Designing a minibinder against a sigma-70 family sigma factor

How can a small protein grip a surface that is both greasy and charged? This site, on a sigma-70 family RNA polymerase sigma factor from Eubacteriales, is a helical face where tryptophans and other hydrophobic side chains lie among acidic and basic ones. A binder has to cover the rings while giving nearby charges suitable partners. All structures and binding effects described here come from computation, and none has been measured in a laboratory.

The target sequence, possibly a single domain of the protein: MNDQEYWQGVEQCRERLWRIARMWLSDDSAAMDVVDEAVFRGWRACGRLRHPEYFTTWLTRILLNECSREKKRQDREQAVDQLPEQAWEDPDHLPLRAAVQALPEQLRAVILLRYFFDCTLRETAELLRMPRSTVHTREKKALKLLKLELSEGV

The starting binder, 67 residues long: MRSRRERYLDIFARTYREIKRRAREGGLDADAALDAFRRAYLHLFEDAGNEEGIEVLEELEELLEEE

Folding the sequences together gives this model.
Amino acid sequence: MNDQEYWQGVEQCRERLWRIARMWLSDDSAAMDVVDEAVFRGWRACGRLRHPEYFTTWLTRILLNECSREKKRQDREQAVDQLPEQAWEDPDHLPLRAAVQALPEQLRAVILLRYFFDCTLRETAELLRMPRSTVHTREKKALKLLKLELSEGV
Amino acid sequence: MRSRRERYLDIFARTYREIKRRAREGGLDADAALDAFRRAYLHLFEDAGNEEGIEVLEELEELLEEE
């Protein structure tokens, strides 16, 4: 994949990249930085992409790695500085989105990829580097937690 | 800690020069690749409401055209 093809591919999937980063980090400033870094890392690696039909999945994996790295960095800074004193209530009152973001990270990742970004079980397993059986189990657990949380809202 | 503007200037300037270098070595059209790169980032910044990034792209394009 040459440079022109790479940048055209980025343009075509840019909204997906932004939405993933925003849902993962919940901090728009950090999400911007992570998307920029992922796009740059992908550009340096795009010469090794042998199957251009996998471009979106391939670049999404790079983004998820950068999201995970940034989340770990944020968690270390919070633990070092002080106990987090943020309101758990998001001014955004979308119950499903809030419930998804409250999930443990590994369950949230599966739900985001499977249901928000239309990834198959196989694609999700490849992106998260885990067995398909684990993806299936985590999907079921995440759905049960989401149903319970939304049902208790009356 | 570097500002977002400084980080953009560094990354984009290096990217511009590298695209030009690759195009010259491969006998390819550098302008087409640079145009695609600029459009991709412009649209990313627009989607995010990142006016700072848009300004850097415009400023950098003017500077690098003098080369």
């Amino acid at each position: 994949m040459n440079d022109q093809e790479y940048w055209q591919g980025v343009e075509q999937c840019r909204e997906r990249l932004w939405r993933i980063a925003r849902m993962w980090l919940s901090d728009d400033s950090a999400a911007m930085d992570v998307v920029d870094e992922a796009v740059f890392r992908g550009w340096r690696a795009c010469g090794r992409l042998r199957h251009p039909e996998y471009f979106t999945t391939w670049l999404t994996r790079i983004l998820l790695n950068e999201c995970s790295r940034e989340k770990k960095r944020q968690d270390r800074e919070q633990a070092v500085d002080q106990l987090p004193e943020q309101a758990w209530e998001d001014p955004d009152h979308l119950p499903l989105r809030a419930a998804v973001q409250a999930l443990p990270e590994q369950l949230r990742a599966v739900i985001l990829l499977r249901y928000f970004f239309d990834c198959t079980l196989r694609e999700t397993a490849e992106l998260l580097r885990m067995p398909r059986s684990t993806v299936h189990t985590r999907e079921k657990k995440a759905l049960k937690l989401l149903k319970l949380e939304l049902s208790e809202g009356v | 800690m570097r500002s977002r503007r400084e980080r953009y200037l560094d990354i984009f300037a290096r990217t511009y020069r590298e695209i030009k270098r690759r195009a010259r070595e491969g006998g390819l059209d550098a302008d087409a690749a640079l145009d695609a790169f600029r459009r991709a980032y412009l649209h990313l910044f627009e989607d995010a409401g990142n006016e700072e990034g848009i300004e850097v792209l415009e400023e950098l394009e003017e500077l690098l055209e003098e080369e």

The binder's first two helices form the modelled interface. Each step makes one or two substitutions in the current lead, the best design so far, and is compared with it.

Step 1. What does glutamate in place of Tyr8 do? This first-helix tyrosine hydrogen-bonds to the target's Asp36.

Prediction: The variant underperforms in silico, and no reliable binding arrangement emerges. Glutamate probably sets one negative charge against another where the tyrosine could donate a hydrogen bond.

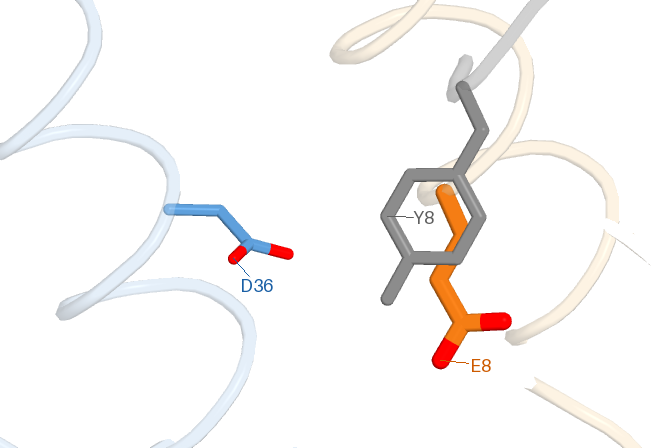
Glutamate in place of Tyr8 near target Asp36, with the old side chain gray, the new one orange and target residues blue. Here and below, any dashes link polar atoms that lie close in one sampled model; a bond that most other predictions lack is treated as absent in the text.

Step 2. What about methionine in place of Ile19? The isoleucine, further along the first helix, rests against the target's Trp43.

Prediction: This design outperforms the start in silico by a wide margin and becomes the current lead. Met19 keeps the Trp43 contact and also reaches the target's Asp3. The binder's Phe12 and Thr15 settle against target Phe40, while its Ala48 and Asn50 lose touch with target Met32. A longer, unbranched side chain may fit better beside the tryptophan and let the helix reseat.

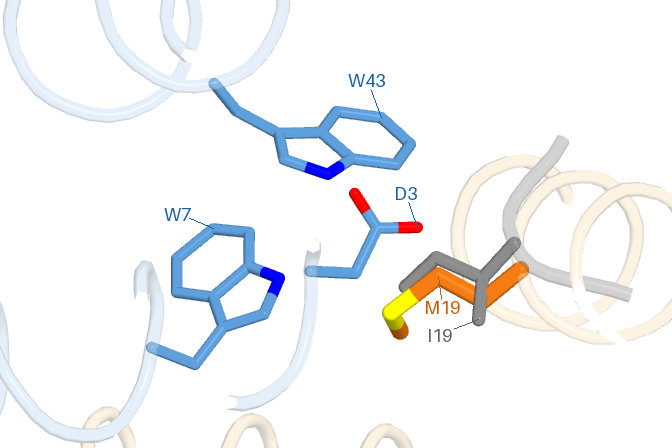
Methionine in place of Ile19, with target Asp3, Trp7 and Trp43.

Step 3. How do alanine in place of Ile11 and tyrosine in place of Ala48 fare together? Ile11, in the first helix, touches the target's Phe40, and Ala48, at the end of the second, touches its Trp18.

Prediction: The pair outperforms the current lead in silico and is carried forward alongside Met19. Ala11 has no lasting target contact, but Tyr48 spreads across the target's Trp18, Met32, Val35 and Asp36, hydrogen-bonding to the aspartate. The binder's Asp47 also gains contact with Trp18. A hydroxyl-tipped ring plausibly suits this greasy patch with an acidic edge, though neither substitution is tested alone.

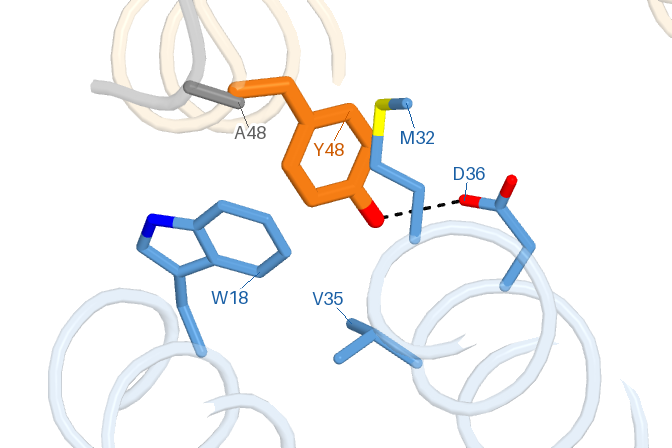
Tyrosine in place of Ala48, with target Trp18, Met32, Val35 and Asp36.

Step 4. What happens with methionine in place of Tyr8? In the current lead, the tyrosine both leans on the target's Asp36 and hydrogen-bonds to it.

Prediction: It underperforms badly in silico, leaving the binder's placement uncertain. Methionine brings no negative charge, so repulsion cannot be the whole story at this position. Like glutamate, it lacks the ring and hydroxyl that appear to suit Asp36.

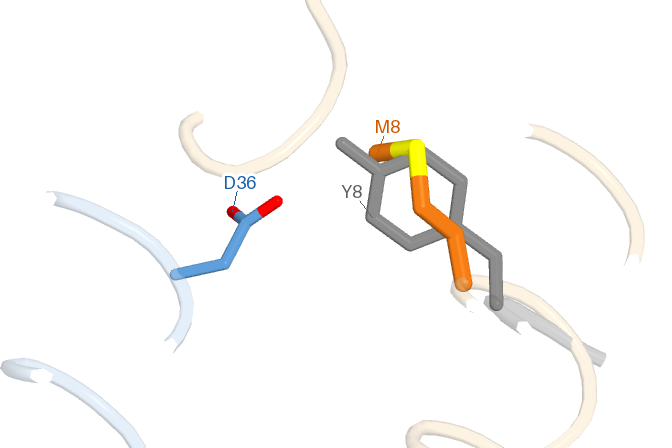
Methionine in place of Tyr8 near target Asp36, overlaid on the current lead's pose.

Step 5. How does leucine in place of Asn50 fare? The asparagine lies in the loop after the second helix and now has no regular target partner.

Prediction: The design underperforms heavily in silico and has no dependable docked structure. Target contacts do not explain this, although asparagine can adopt loop conformations that leucine disfavors.

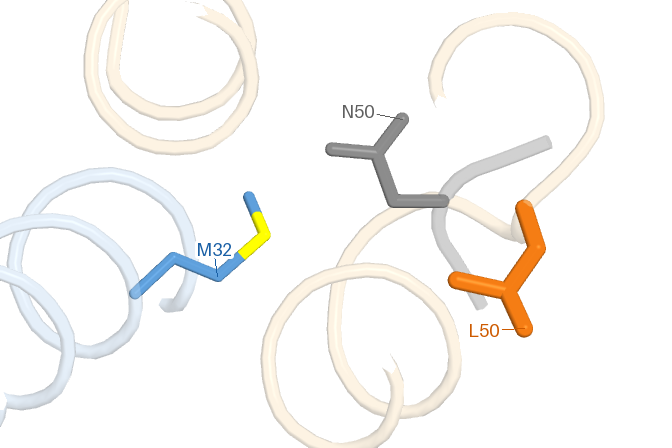
Leucine in place of Asn50 near target Met32, overlaid on the current lead's pose.

Step 6. What comes of methionine in place of Tyr8 together with aspartate in place of Glu66? Tyr8 engages the target's Asp36, while Glu66, in the third helix, makes no persistent target contact.

Prediction: In silico, the combination underperforms by a long way, with no convincing complex. Met8 alone produces a large drop, so little can be learned about Asp66 except that it offers no rescue.

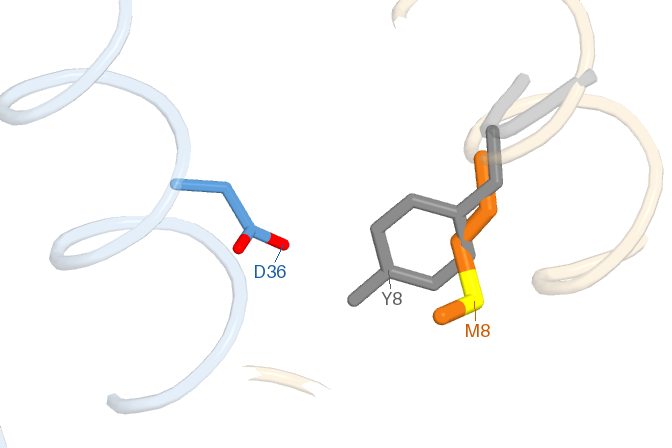
Methionine in place of Tyr8 beside target Asp36, superimposed on the current lead's pose.

Step 7. What is the effect of alanine in place of Gly26? The glycine sits at the end of the first helix, clear of the target.

Prediction: The variant roughly matches the current lead in silico and is not kept. Ala26 also stays clear, so its methyl group probably has little to do. The salt bridge from binder Arg7 to target Asp33 disappears without evident cost.

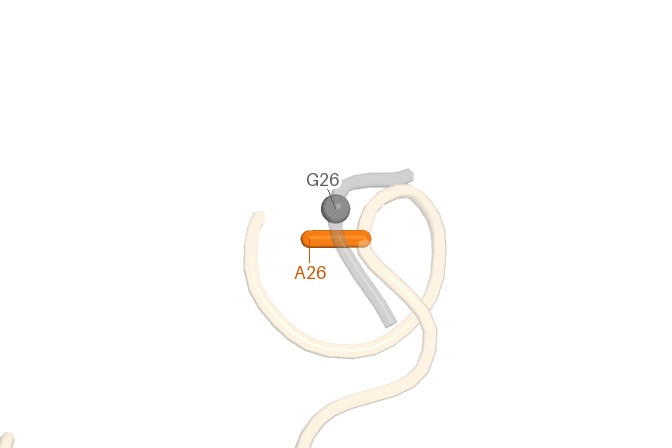
Alanine in place of Gly26, with no target residue near enough to draw.

Step 8. What about proline in place of Ala30 and arginine in place of Leu63? Neither original residue, in the second and third helices respectively, keeps contact with the target.

Prediction: Together they underperform in silico. Neither new side chain engages the target, although binder Met19 gains contact with target Trp7, and binder Arg22 with target Trp43. These contacts do not account for the decline. Either substitution might disturb the binder's own fold.

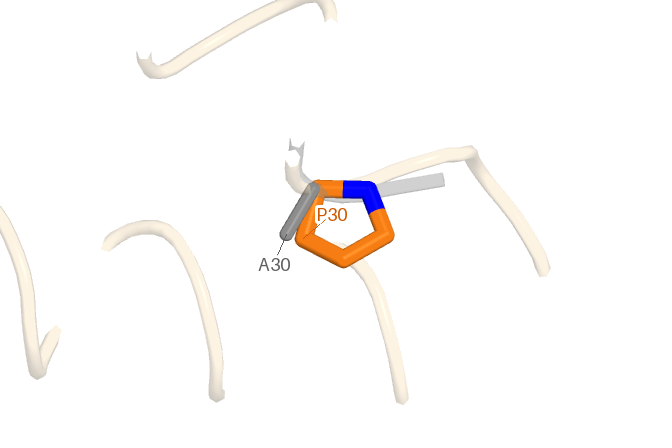
Proline in place of Ala30, with no target residue within drawing range.

Step 9. How does methionine in place of Tyr8 behave with valine in place of Ala13? Tyr8 bonds to the target's Asp36, and Ala13, on the same helix, has no steady partner on the target.

Prediction: This pair underperforms severely in silico. A complex does form in the model, with Met8 touching the target's Met32 instead of Asp36 and Val13 making no lasting contact. The binder's Phe12 and Phe37 leave target Phe40, and its Arg4 loses a hydrogen bond to target Ser29. The shift suggests that Tyr8 helps position the helix, though valine may contribute.

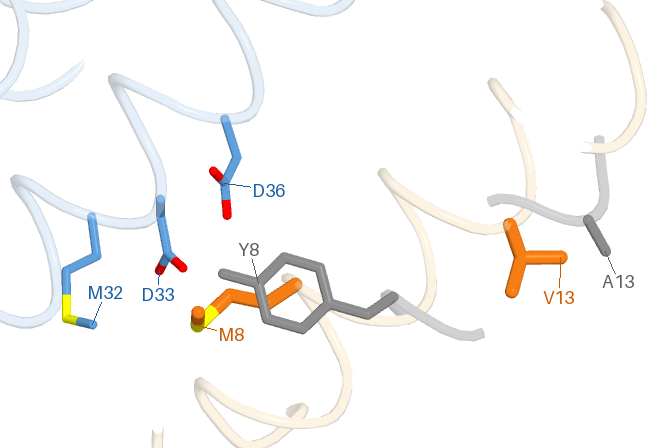
Methionine in place of Tyr8 and valine in place of Ala13, with target Met32, Asp33 and Asp36.

Step 10. What follows from glutamate in place of Arg5 and proline in place of Ala30? These residues lie early in the first and second helices, neither in sustained contact with the target.

Prediction: The result underperforms greatly in silico, and its position on the target is unresolved. No direct contact explains why. Reversing a charge may be unhelpful against an acidic face, and proline also features in step 8, but neither is isolated.

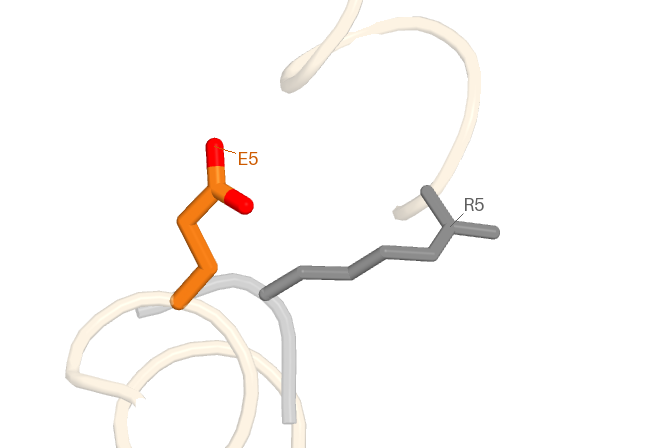
Glutamate in place of Arg5, overlaid on the current lead's pose, with no target residue close enough to show.

Step 11. What does threonine in place of Asp47 do? This second-helix aspartate forms a salt bridge with the target's Arg14 and lies against its Trp18, with a backbone hydrogen bond there too.

Prediction: Threonine underperforms sharply in silico, yielding no trustworthy pose. It cannot supply a negative charge for Arg14, and its branched shape may also unsettle the helix end beside Trp18.

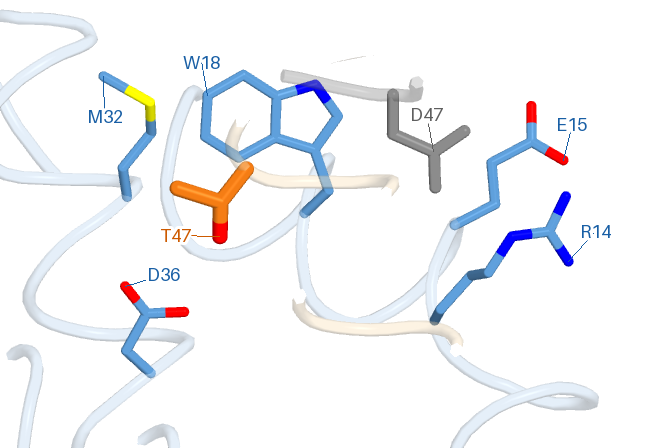
Threonine in place of Asp47, overlaid on the current lead's pose, with target Arg14, Glu15, Trp18, Met32 and Asp36.

Step 12. How about tyrosine in place of Thr15 and leucine in place of Ala32? Thr15, in the first helix, nestles against the target's Phe40 and Trp43, and Ala32, in the second, meets its Gln4.

Prediction: In silico the pair underperforms by a large margin, and no binding mode is well defined. Both substitutions add bulk where small residues already reach the target, so crowding at either site is plausible.

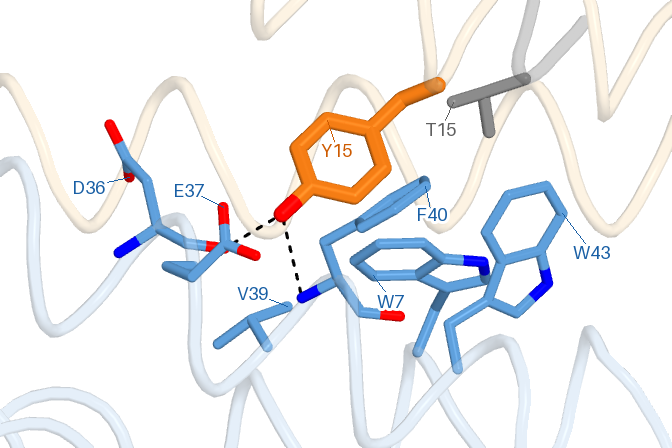
Tyrosine in place of Thr15, with target residues including Trp7, Phe40 and Trp43.

Step 13. What happens with alanine in place of His43 and methionine in place of Tyr48? On the second helix, His43 hydrogen-bonds to the target's Glu11 and touches its Arg14. Tyr48 covers the target's Trp18, Met32 and Val35 and hydrogen-bonds to its Asp36.

Prediction: The design underperforms markedly in silico. Ala43 retains only Arg14, and Met48 keeps the hydrophobic contacts but loses Asp36. Both hydrogen bonds to target acids are gone, suggesting that greasy contact alone is insufficient, though the share of each substitution is unknown.

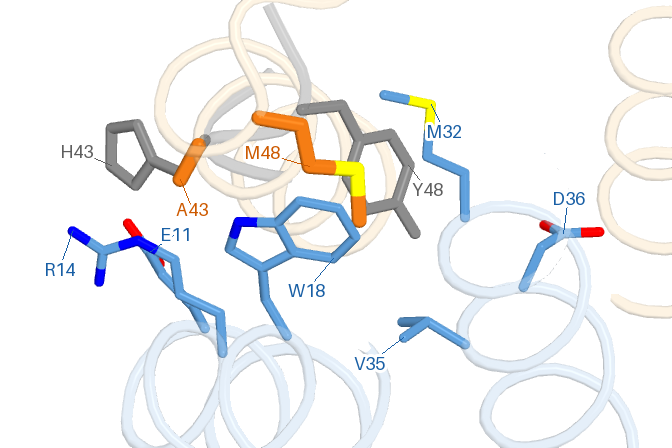
Methionine in place of Tyr48 and alanine in place of His43, with target Glu11, Arg14, Trp18, Met32, Val35 and Asp36.

Step 14. How does arginine in place of Met19 fare? The methionine lies against the target's Asp3 and Trp43.

Prediction: Arginine underperforms steeply in silico, without a credible bound structure. It is long and might have paired with Asp3, but the binder's Arg22 already does so. Taken with isoleucine, this suggests that the position needs reach and flexibility without charge.

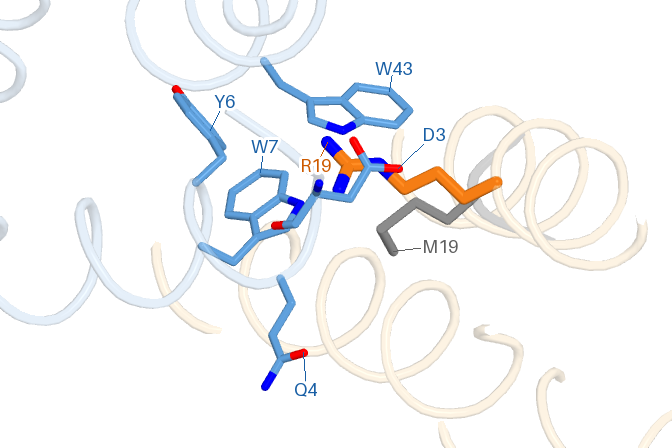
Arginine in place of Met19, overlaid on the current lead's pose, with target Asp3, Gln4, Tyr6, Trp7 and Trp43.

Step 15. What about isoleucine in place of the binder's Ala36? This second-helix alanine sits against the target's Gln4 and Trp7.

Prediction: The variant underperforms substantially in silico and cannot be placed with confidence. The helices probably approach too closely here to admit a larger, branched side chain.

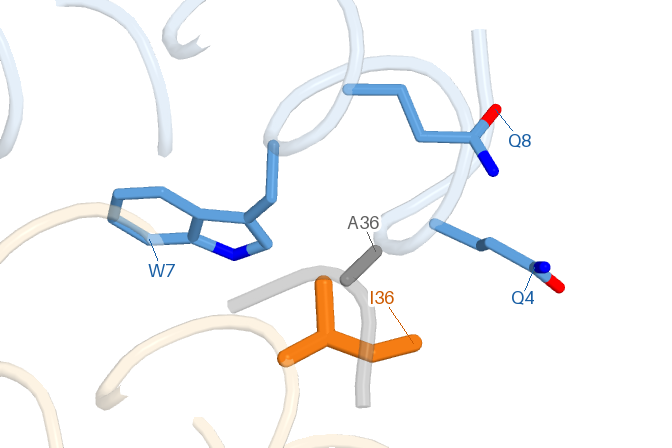
Isoleucine in place of Ala36, with target Gln4, Trp7 and Gln8.

Step 16. What is the effect of histidine in place of Arg38? The arginine is on the second helix but holds no steady contact with the target.

Prediction: Histidine underperforms by a wide margin in silico, and the docking becomes uncertain. Interface contacts offer no explanation. Arginine may support the binder's helix or its overall charge balance.

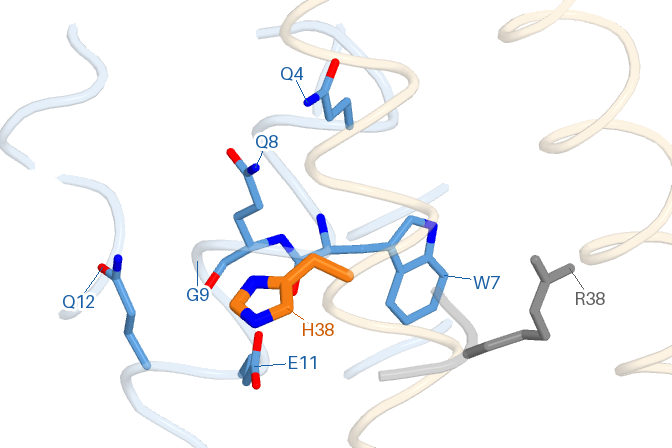
Histidine in place of Arg38, overlaid on the current lead's pose, with target residues including Gln4, Trp7, Gln8 and Glu11.

Step 17. What does tyrosine in place of Leu42 do? The leucine, also on the second helix, does not engage the target.

Prediction: In silico this design underperforms heavily, with no reliable complex. The contacts give no reason, but a larger ring could disrupt packing among the binder's own helices.

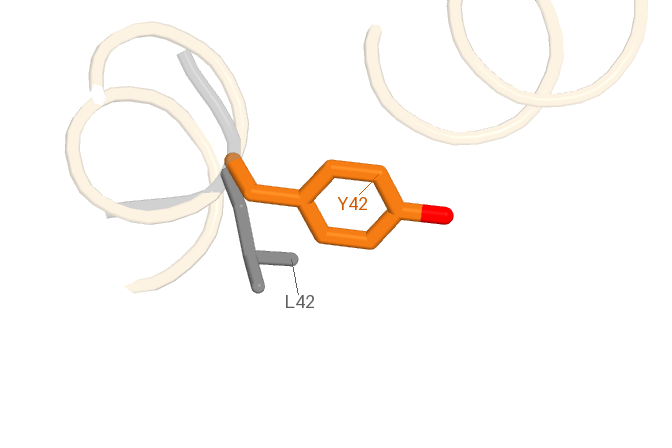
Tyrosine in place of Leu42, with no target residue near enough to draw.

The best design overall comes from step 3 and carries Ala11, Met19 and Tyr48. It far outperforms the start in silico, and its interface is predicted with confidence.

Its sequence: MRSRRERYLDAFARTYREMKRRAREGGLDADAALDAFRRAYLHLFEDYGNEEGIEVLEELEELLEEE

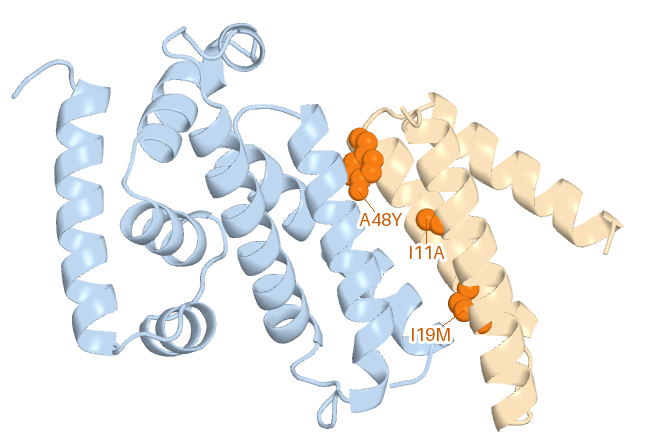
The whole final complex, with the target pale blue, the binder pale orange and the side chains that differ from the start as orange spheres.

What does this target want from a binder? The predictions favor tyrosines at binder positions 8 and 48, both hydrogen-bonding to target Asp36, with Tyr48 also covering the Trp18, Met32 and Val35 patch. They favor flexible, uncharged methionine at 19 against target Trp43, aspartate at 47 opposite target Arg14, and a small residue at 36 beside target Trp7. Evidence for Tyr48, for His43 opposite target Glu11, and for keeping positions 15 and 32 small comes only from paired substitutions.

The rest of the modelled interface is not probed directly. The binder's Phe12, Phe37 and Tyr41 cover target Phe40, the latter two also meeting target Trp7, and its Arg4, Arg7, Arg22 and Arg39 pair with target acids.

The predictions argue against removing hydrogen-bond donors from those acids, putting charge at position 19, or adding bulk where the helices meet closely. They also favor keeping the binder's Arg38, Leu42 and Asn50, which show that a residue can matter without steadily touching the target.